# Nanobody substitutions against a C3H1-type domain-containing protein

Target, a C3H1-type domain-containing protein from Gnathostomata: MGYHCWLCGKNSNSEKQWAKHITSEKHKDKVFNSEDDQSCWQHRFPMGEFRLCERQRKNGCPDGDKCRFAHSQSELEEWVERKELMNLKLAKARKDMLISPDDDDFGKYSFLMKDLN

Starting nanobody, numbered sequentially along the chain: QVQLVESGGGSVQAGGSLRLSCAASGVLFRIFRQGWFRQAPGKQREFVAAIFISLGITYYADSVKGRFTITRDNAKNTMYLQMDSLKPEDTAVYYCNARTISVYAPSQDYWGQGTQVTVSS

Modelled complex:
């Protein structure tokens, strides 16, 4: 029985090879950057919490690009919108069996998949 | 408080079109996402389409992709769902949804009362 990943253009000849493919970082990158993604990030990637930085509002933030918090409303909105979009893509990928229902390892996307509080 | 009012539902023959509207009022916080969900009798509510307002990104469920188009008029705070090539399986109550964000509050999720769409074969 053969397996074909239409996202990656890759054939697998066994369930074991297929499982290895769909857990790979390259495959997950393609799931989260699929054709529905207008994917050019306008701001830096989130590094921590989804809220505005108090220091940036006052006198400028000494942490610069390494700050855990957003440095503008538009940056915060991009982080929140991208997280919501990625949750929709994850749900679809699980329905399509391109990510296992019990696979919670999202690699570099893991911090985006944390709940907003 | 945010209130969402759907309109535009009704009955059509298969292959027909409808346009749903969702007007938002009482918005104290910025809306960052609006969307449509639907629920057919005896089924769970399912995602239909979303629009991400700051980025202008749209996303669709596979079952409606290519047939439905979500748009938003920012000045009127109103979202639309153009539904073309309708099928009997699109029959459901359609709910609009909005999510808000602010500096000091967690995101809040708001729902309309729903509007019936019936597609006859």
């Amino acid at each position: 029985m053969g397996y074909h990943c239409w996202l990656c253009g890759k054939n697998s000849n066994s369930e074991k090879q297929w499982a290895k493919h769909i857990t790979s970082e390259k495959h997950k990158d393609k799931v989260f950057n699929s054709e529905d993604d207008q994917s050019c990030w306008q701001h830096r990637f989130p590094m921590g919490e989804f809220r505005l930085c108090e220091r940036q509002r006052k006198n400028g933030c000494p942490d610069g690009d390494k700050c855990r918090f957003a440095h503008s409303q538009s940056e915060l909105e991009e982080w929140v919108e991208r997280k919501e979009l990625m949750n929709l893509k994850l749900a679809k990928a699980r329905k399509d069996m391109l990510i296992s229902p019990d696979d919670d390892d999202f690699g570099k996307y893991s911090f985006l998949m944390k709940d907003l509080n | 408080q945010v209130q969402l009012v759907e309109s535009g539902g009704g009955s059509v023959q298969a292959g027909g079109s409808l346009r749903l509207s969702c007007a938002a009022s009482g918005v104290l916080f910025r809306i960052f996402r609006q969307g449509w969900f639907r629920q057919a009798p005896g089924k769970q509510r399912e995602f239909v389409a979303a629009i991400f307002i700051s980025l202008g990104i749209t996303y669709y469920a596979d079952s409606v992709k290519g047939r439905f188009t979500i748009t938003r008029d920012n000045a009127k705070n109103t979202m639309y769902l153009q539904m073309d090539s309708l099928k009997p399986e699109d029959t459901a109550v359609y709910y609009c949804n909005a999510r808000t964000i602010s500096v000091y509050a967690p995101s809040q999720d708001y729902w309309g009362q729903g509007t019936q769409v019936t597609v006859s074969s």

All structures and binding effects described here are computed predictions, not experimental measurements.

## Phenylalanine 52 to tyrosine, tyrosine 104 to glutamine

This variant is predicted to bind much more weakly than the starting sequence, which remains the working design. In CDR2, Phe52 lies against the target's helical residues Glu81, Glu84, Leu85 and Leu88. Tyrosine gains a hydrogen bond to the Leu85 backbone but loses Leu88, perhaps to accommodate its hydroxyl. CDR3 position 104 has little contact either way, while binder Arg30, Ile101 and Val103 lose packing.

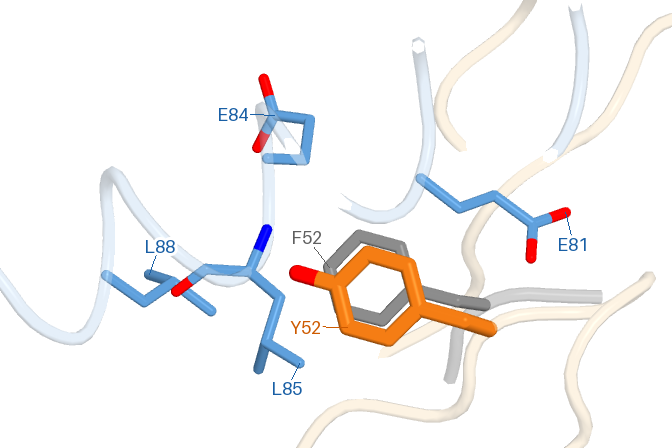
Phenylalanine 52 to tyrosine near target Glu81, Glu84, Leu85 and Leu88, with the old side chain gray, the new orange and target residues blue. Each close-up shows one of several predicted models, with close polar atoms joined by dashes; some don't hold up in repeat predictions, and the text doesn't count them.

## Arginine 33 to lysine, isoleucine 53 to leucine, isoleucine 101 to threonine, tyrosine 104 to lysine

Together these are predicted to impair binding severely, and no reliable pose emerges. Originally, CDR1 Arg33 pairs with target Glu84, CDR3 Ile101 covers target Leu76 and Val80, and positions 53 and 104 are peripheral. Polar threonine may suit that hydrophobic patch poorly. The variant is dropped.

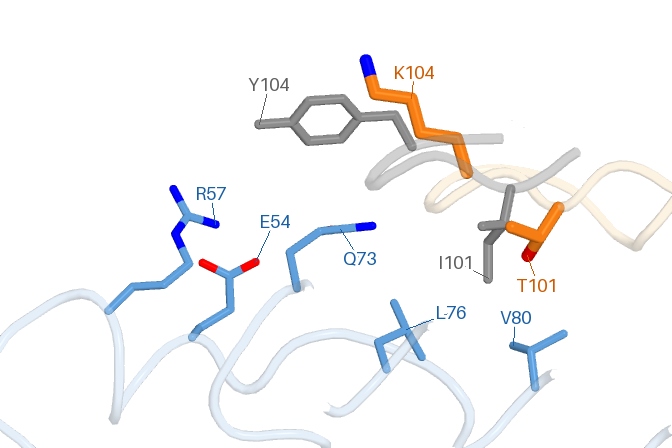
Isoleucine 101 to threonine and tyrosine 104 to lysine, with target Glu54, Leu76 and Val80.

## Serine 54 to threonine, leucine 55 to tyrosine

This CDR2 pair is predicted to improve binding and enters the working design. Thr54 keeps a backbone hydrogen bond to target Glu81 and bonds to that glutamate in place of Glu77. Leu55 rested on target Glu78, Glu81 and Arg82; tyrosine reaches Cys40, Trp41 and Gln42 while hydrogen-bonding to Glu78, plausibly suiting a mixed aromatic and polar surface. Binder Ile57 moves from target Leu85 to Cys40 and Trp41.

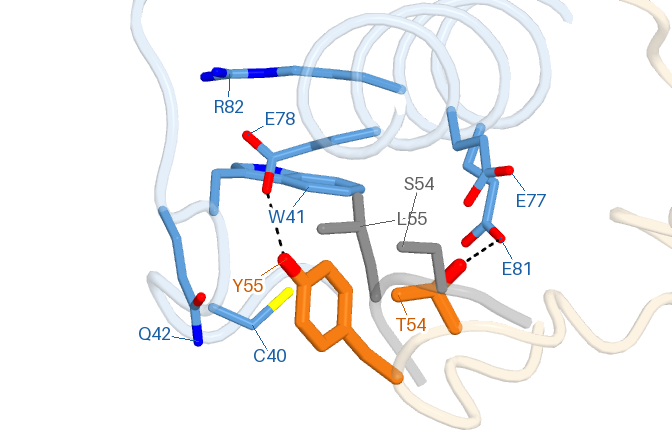
Serine 54 to threonine and leucine 55 to tyrosine, with target Trp41, Glu77, Glu78 and Glu81.

## Arginine 30 to tyrosine, phenylalanine 52 to serine

Predicted binding is far worse, with no dependable pose, so neither substitution is kept. Tyrosine cannot reproduce the salt bridge from CDR1 Arg30 to target Glu77, and serine is probably too small to cover the helix as Phe52 does.

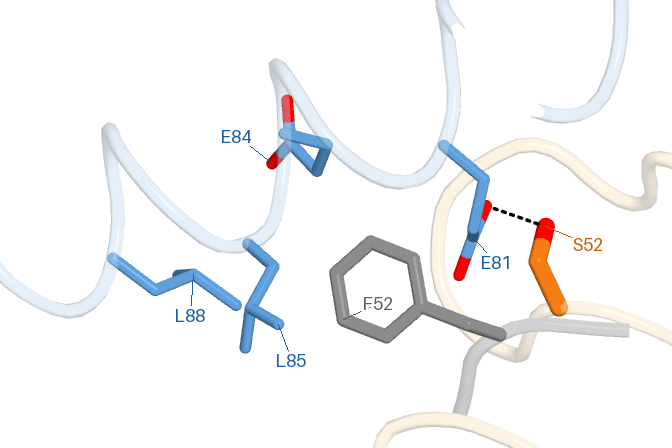
Phenylalanine 52 to serine, with target Glu81, Glu84, Leu85 and Leu88.

## Phenylalanine 32 to glutamate, tyrosine 55 to leucine

The variant is predicted to bind much more weakly and is set aside. In CDR1, Glu32 still meets target Val80, Glu81 and Glu84, but brings a probably repulsive negative charge close to Glu84. Leu55 retains target Cys40 and Trp41 while losing Gln42 and the Glu78 hydrogen bond.

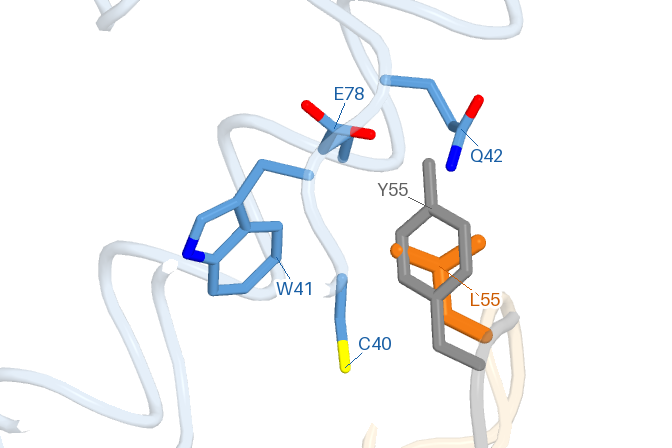
Tyrosine 55 to leucine, with target Cys40, Trp41, Gln42 and Glu78.

## Phenylalanine 52 to leucine, arginine 99 to lysine

These substitutions are predicted to impair binding greatly and are discarded. CDR3 Lys99 preserves the salt bridge to target Glu84 and adds packing there. Leu52 no longer reaches target Leu88, making the smaller side chain the likelier cause.

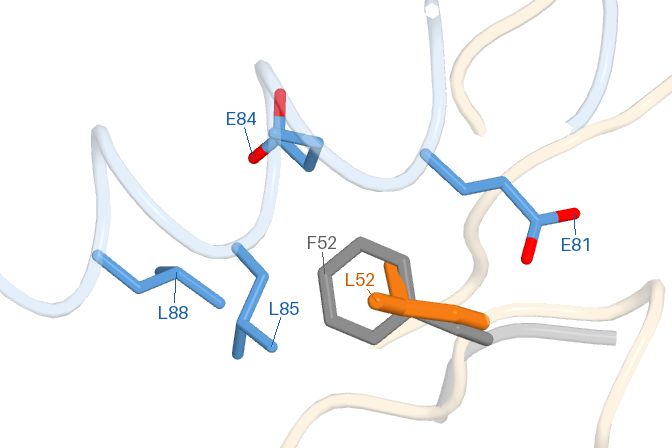
Phenylalanine 52 to leucine, with target Glu81, Glu84, Leu85 and Leu88.

## Arginine 30 to histidine, tyrosine 59 to glutamine, valine 103 to lysine, alanine 105 to tyrosine

This set is predicted to bind far worse and is rejected. The substitutions remove Arg30's partnership with target Glu77, CDR2 Tyr59's ring over target Leu85, Leu88 and Lys89, and CDR3 Val103's hydrophobic contact with target Leu76. Ala105 only grazed the target. Without a trustworthy pose, the cause stays unresolved.

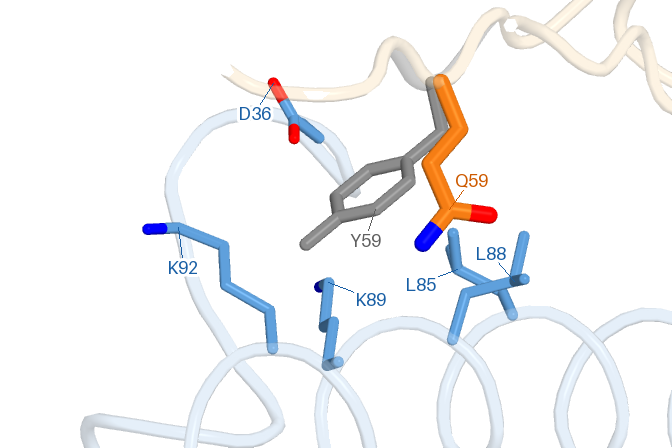
Tyrosine 59 to glutamine, overlaid on the earlier pose, with target Leu85, Leu88 and Lys89.

## Phenylalanine 32 to isoleucine, tyrosine 59 to tryptophan

Predicted binding is essentially unchanged, and the working design stays. Ile32 keeps target Val80 but loses Glu81 and Glu84. Trp59 retains tyrosine's contacts and extends to target Lys92. The effects may cancel, or both may be small.

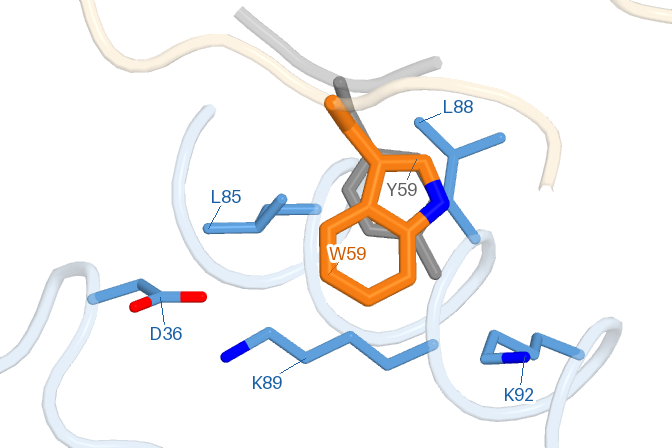
Tyrosine 59 to tryptophan, with target Leu85, Leu88, Lys89 and Lys92.

## Alanine 105 to glycine, proline 106 to arginine

With this CDR3 pair, the nanobody is predicted to bind more tightly, and both are carried forward. The old residues only brushed target Asn117, as does Arg106. Backbone hydrogen bonds now join Gly105 to target Phe50 and binder Ser107 to target Leu116, perhaps because the loop bends more freely. Binder Arg30 also gains a salt bridge to target Glu81.

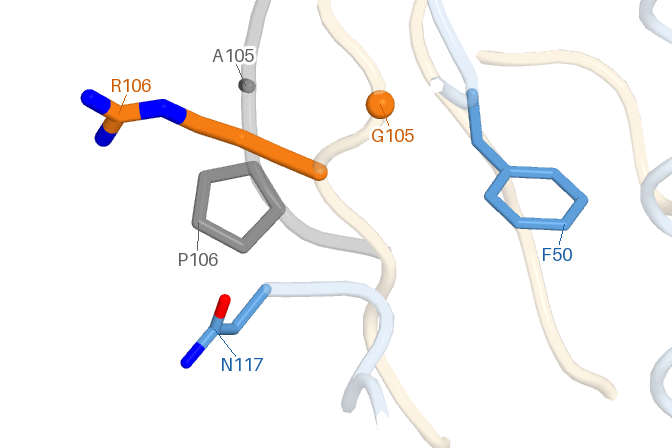
Alanine 105 to glycine and proline 106 to arginine, with target Phe50 and Asn117 and the old binder overlaid on the new pose.

## Arginine 30 to histidine, arginine 99 to threonine, arginine 106 to lysine, serine 107 to glutamate

The combination is predicted to bind much worse, lacks a reliable pose and is dropped. Arg30 and Arg99 bridged to target Glu77, Glu81 and Glu84, Ser107 bonded to target Leu116, and Arg106 was marginal. Losing positive charge while adding glutamate plausibly disfavors this acidic surface.

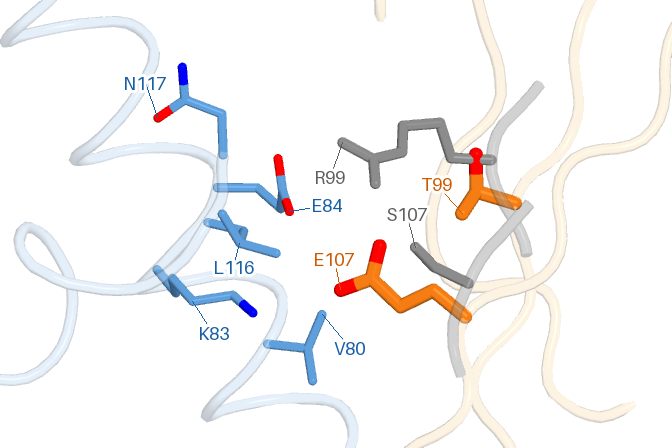
Arginine 99 to threonine and serine 107 to glutamate, with target Glu84 and Leu116.

## Arginine 30 to glutamate, tyrosine 55 to phenylalanine, valine 103 to tyrosine, serine 107 to glutamine

Binding is predicted to be far weaker, so the working design stands. No credible pose emerges, but Glu30 could repel target Glu77 and Glu81, and Phe55 lacks a hydroxyl for target Glu78. Larger residues also replace the lightly engaged Val103 and the Ser107 beside target Leu116.

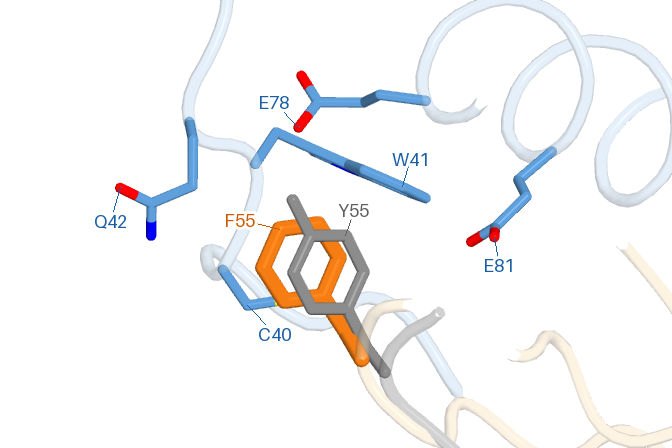
Tyrosine 55 to phenylalanine, with target Cys40, Trp41, Gln42 and Glu78.

## Isoleucine 57 to tyrosine, serine 102 to arginine

This pair is predicted to impair binding sharply and is not retained. CDR2 Ile57 nestled against target Asp37, Cys40 and Trp41, while CDR3 Ser102 skimmed target Leu76. Either larger replacement might crowd the interface, though the pose is too uncertain to tell.

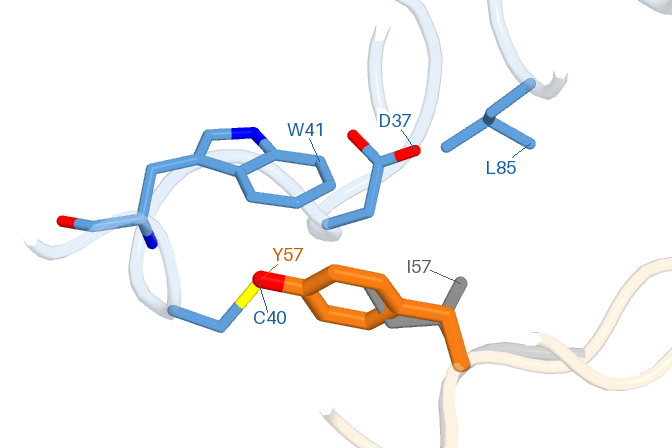
Isoleucine 57 to tyrosine, overlaid on the earlier pose, with target Asp37, Cys40 and Trp41.

## Phenylalanine 52 to valine, isoleucine 101 to leucine, tyrosine 104 to phenylalanine, arginine 106 to tyrosine

The variant is predicted to bind far more weakly, finds no convincing pose and is discarded. Positions 104 and 106 had little contact, and leucine preserves the hydrophobic character of Ile101 beside target Val80. Valine's short reach compared with Phe52 is therefore a plausible cause.

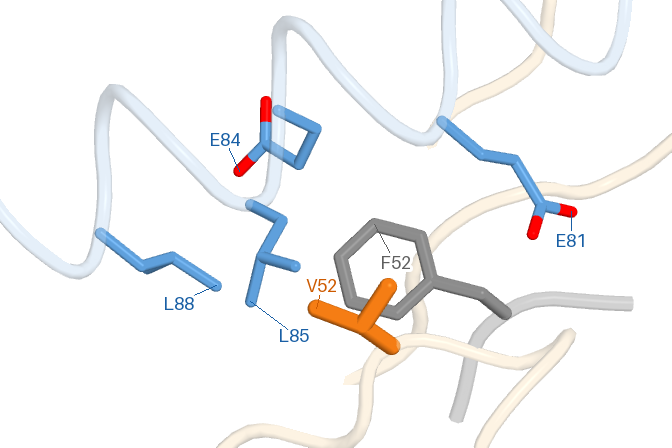
Phenylalanine 52 to valine, with target Glu81, Glu84, Leu85 and Leu88.

## Phenylalanine 32 to isoleucine, tyrosine 55 to glutamine

These are predicted to impair binding heavily and are left behind. Ile32 keeps target Val80 but exchanges Glu81 and Glu84 for Glu77. Gln55 still hydrogen-bonds to target Glu78 yet packs only against Trp41. The binder's Arg30 bridge to target Glu81 and Ser107 backbone bond also disappear. Since Ile32 was tolerated alongside Trp59, losing Tyr55's ring seems more consequential.

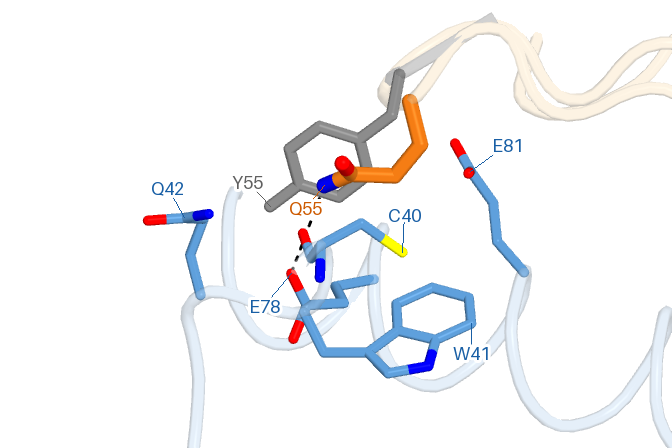
Tyrosine 55 to glutamine, with target Cys40, Trp41, Gln42 and Glu78.

## Arginine 30 to glutamine, arginine 33 to tyrosine, arginine 99 to lysine, isoleucine 101 to leucine

This variant is predicted to bind better and becomes the working design. Gln30 gives up the bridges to target Glu77 and Glu81, and Tyr33 replaces its bridge to Glu84 with packing. Lys99 both pairs with and lies against Glu84, while Leu101 spreads from target Val80 to Leu76 and Glu77. Broader packing may outweigh the lost charges, although no substitution is isolated.

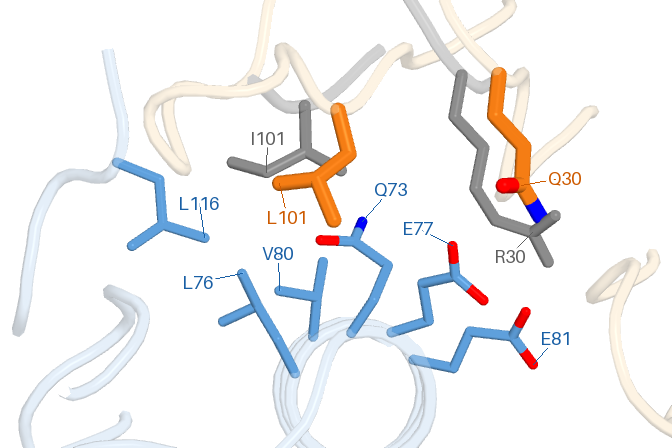
Arginine 30 to glutamine and isoleucine 101 to leucine, with target Leu76, Glu77, Val80 and Glu81.

## Tyrosine 59 to valine, lysine 99 to isoleucine

Predicted binding is much worse, and neither is adopted. Val59 scarcely reaches target Leu85 and Leu88, and uncharged Ile99 touches target Glu84 without a salt bridge. Binder Lys65's bridge to target Glu35 and Ser107's backbone bond are also lost.

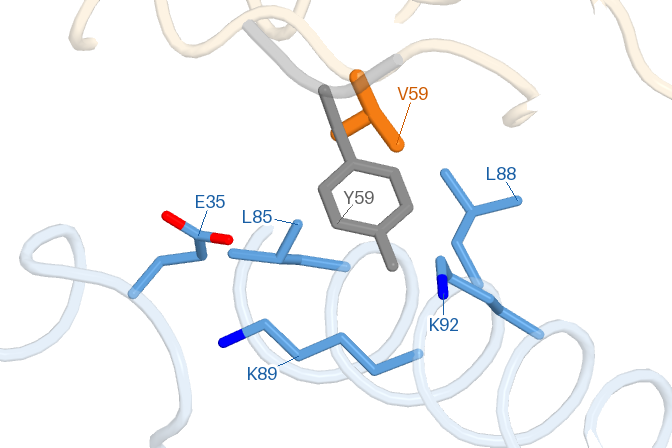
Tyrosine 59 to valine, with target Leu85, Leu88 and Lys89.

## Tyrosine 59 to threonine, serine 107 to arginine

The nanobody is predicted to bind much more weakly, so the working design holds. In a different pose, Thr59 leaves target Leu85, Leu88 and Lys89 for Leu52 and Gln73, and Arg107 trades target Leu116 for a bridge to Glu81. These contacts apparently cannot replace the original arrangement.

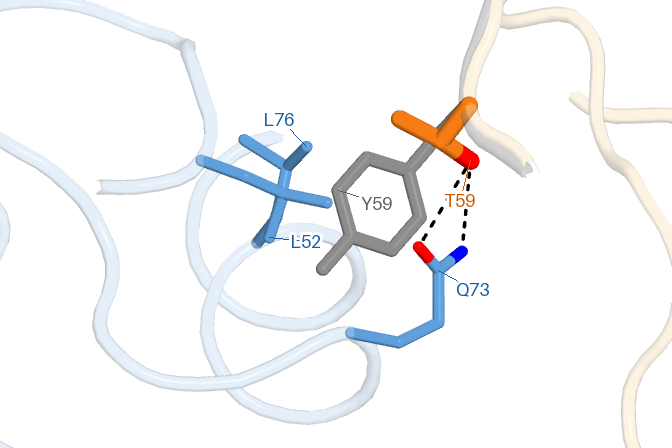
Tyrosine 59 to threonine, with target Leu52, Gln73 and Leu76 and the old binder overlaid on the new pose.

## Isoleucine 57 to tryptophan, glycine 105 to tryptophan

This variant is predicted to bind far worse and is rejected. Trp57 keeps target Trp41 but loses Cys40, while Trp105 presses on target Leu52 and Leu76, where glycine had little contact. The pose shifts and binder Leu101 loses target Glu77, suggesting excess bulk.

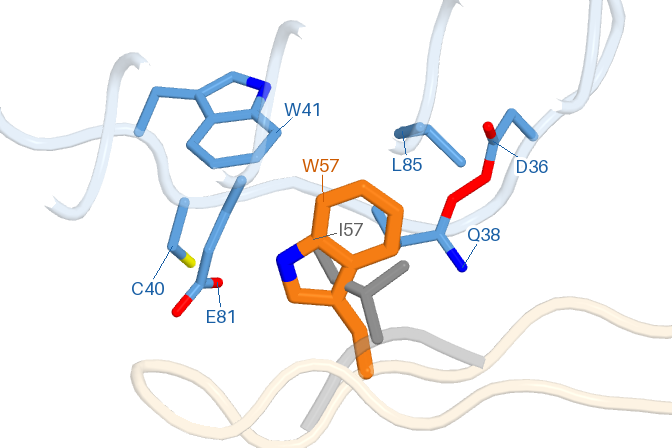
Isoleucine 57 to tryptophan, with target Cys40 and Trp41.

## The final design and what the target favors

The best design carries Gln30, Tyr33, Thr54, Tyr55, Lys99, Leu101, Gly105 and Arg106. It has a confidently modelled interface and is predicted to bind far better than the start.

Final sequence: QVQLVESGGGSVQAGGSLRLSCAASGVLFQIFYQGWFRQAPGKQREFVAAIFITYGITYYADSVKGRFTITRDNAKNTMYLQMDSLKPEDTAVYYCNAKTLSVYGRSQDYWGQGTQVTVSS

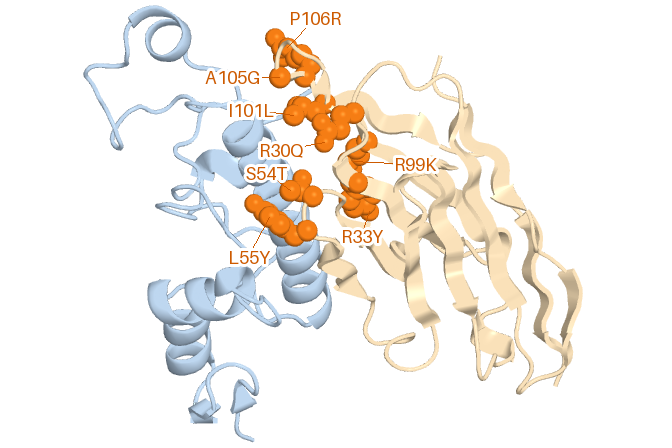
The final complex, with the target pale blue, the binder pale orange and side chains differing from the start as orange spheres.

The predictions favor broad packing along the target helix from Leu76 to Lys92. Binder Phe52 and a large aromatic at 59 cover Leu85 and Leu88, supported by framework Phe47, while hydrophobic residues at 32 and 101 cover Val80. Beside the helix, Tyr55 and Ile57 meet target Cys40 and Trp41.

Favored polar contacts are binder Thr54 to target Glu81, Tyr55 to Glu78, and a positive residue at 99 to Glu84; the arginines at 30 and 33 are replaceable in combination. A flexible CDR3 with Gly105 and Ser107 appears to suit the target's terminal Leu116 and Asn117.

Because substitutions always came in groups, individual preferences remain inferences. The predictions argue against replacing Phe52 or Tyr55, shrinking position 59, putting bulky aromatics at 57 or 105, and placing acidic side chains against the target's glutamates.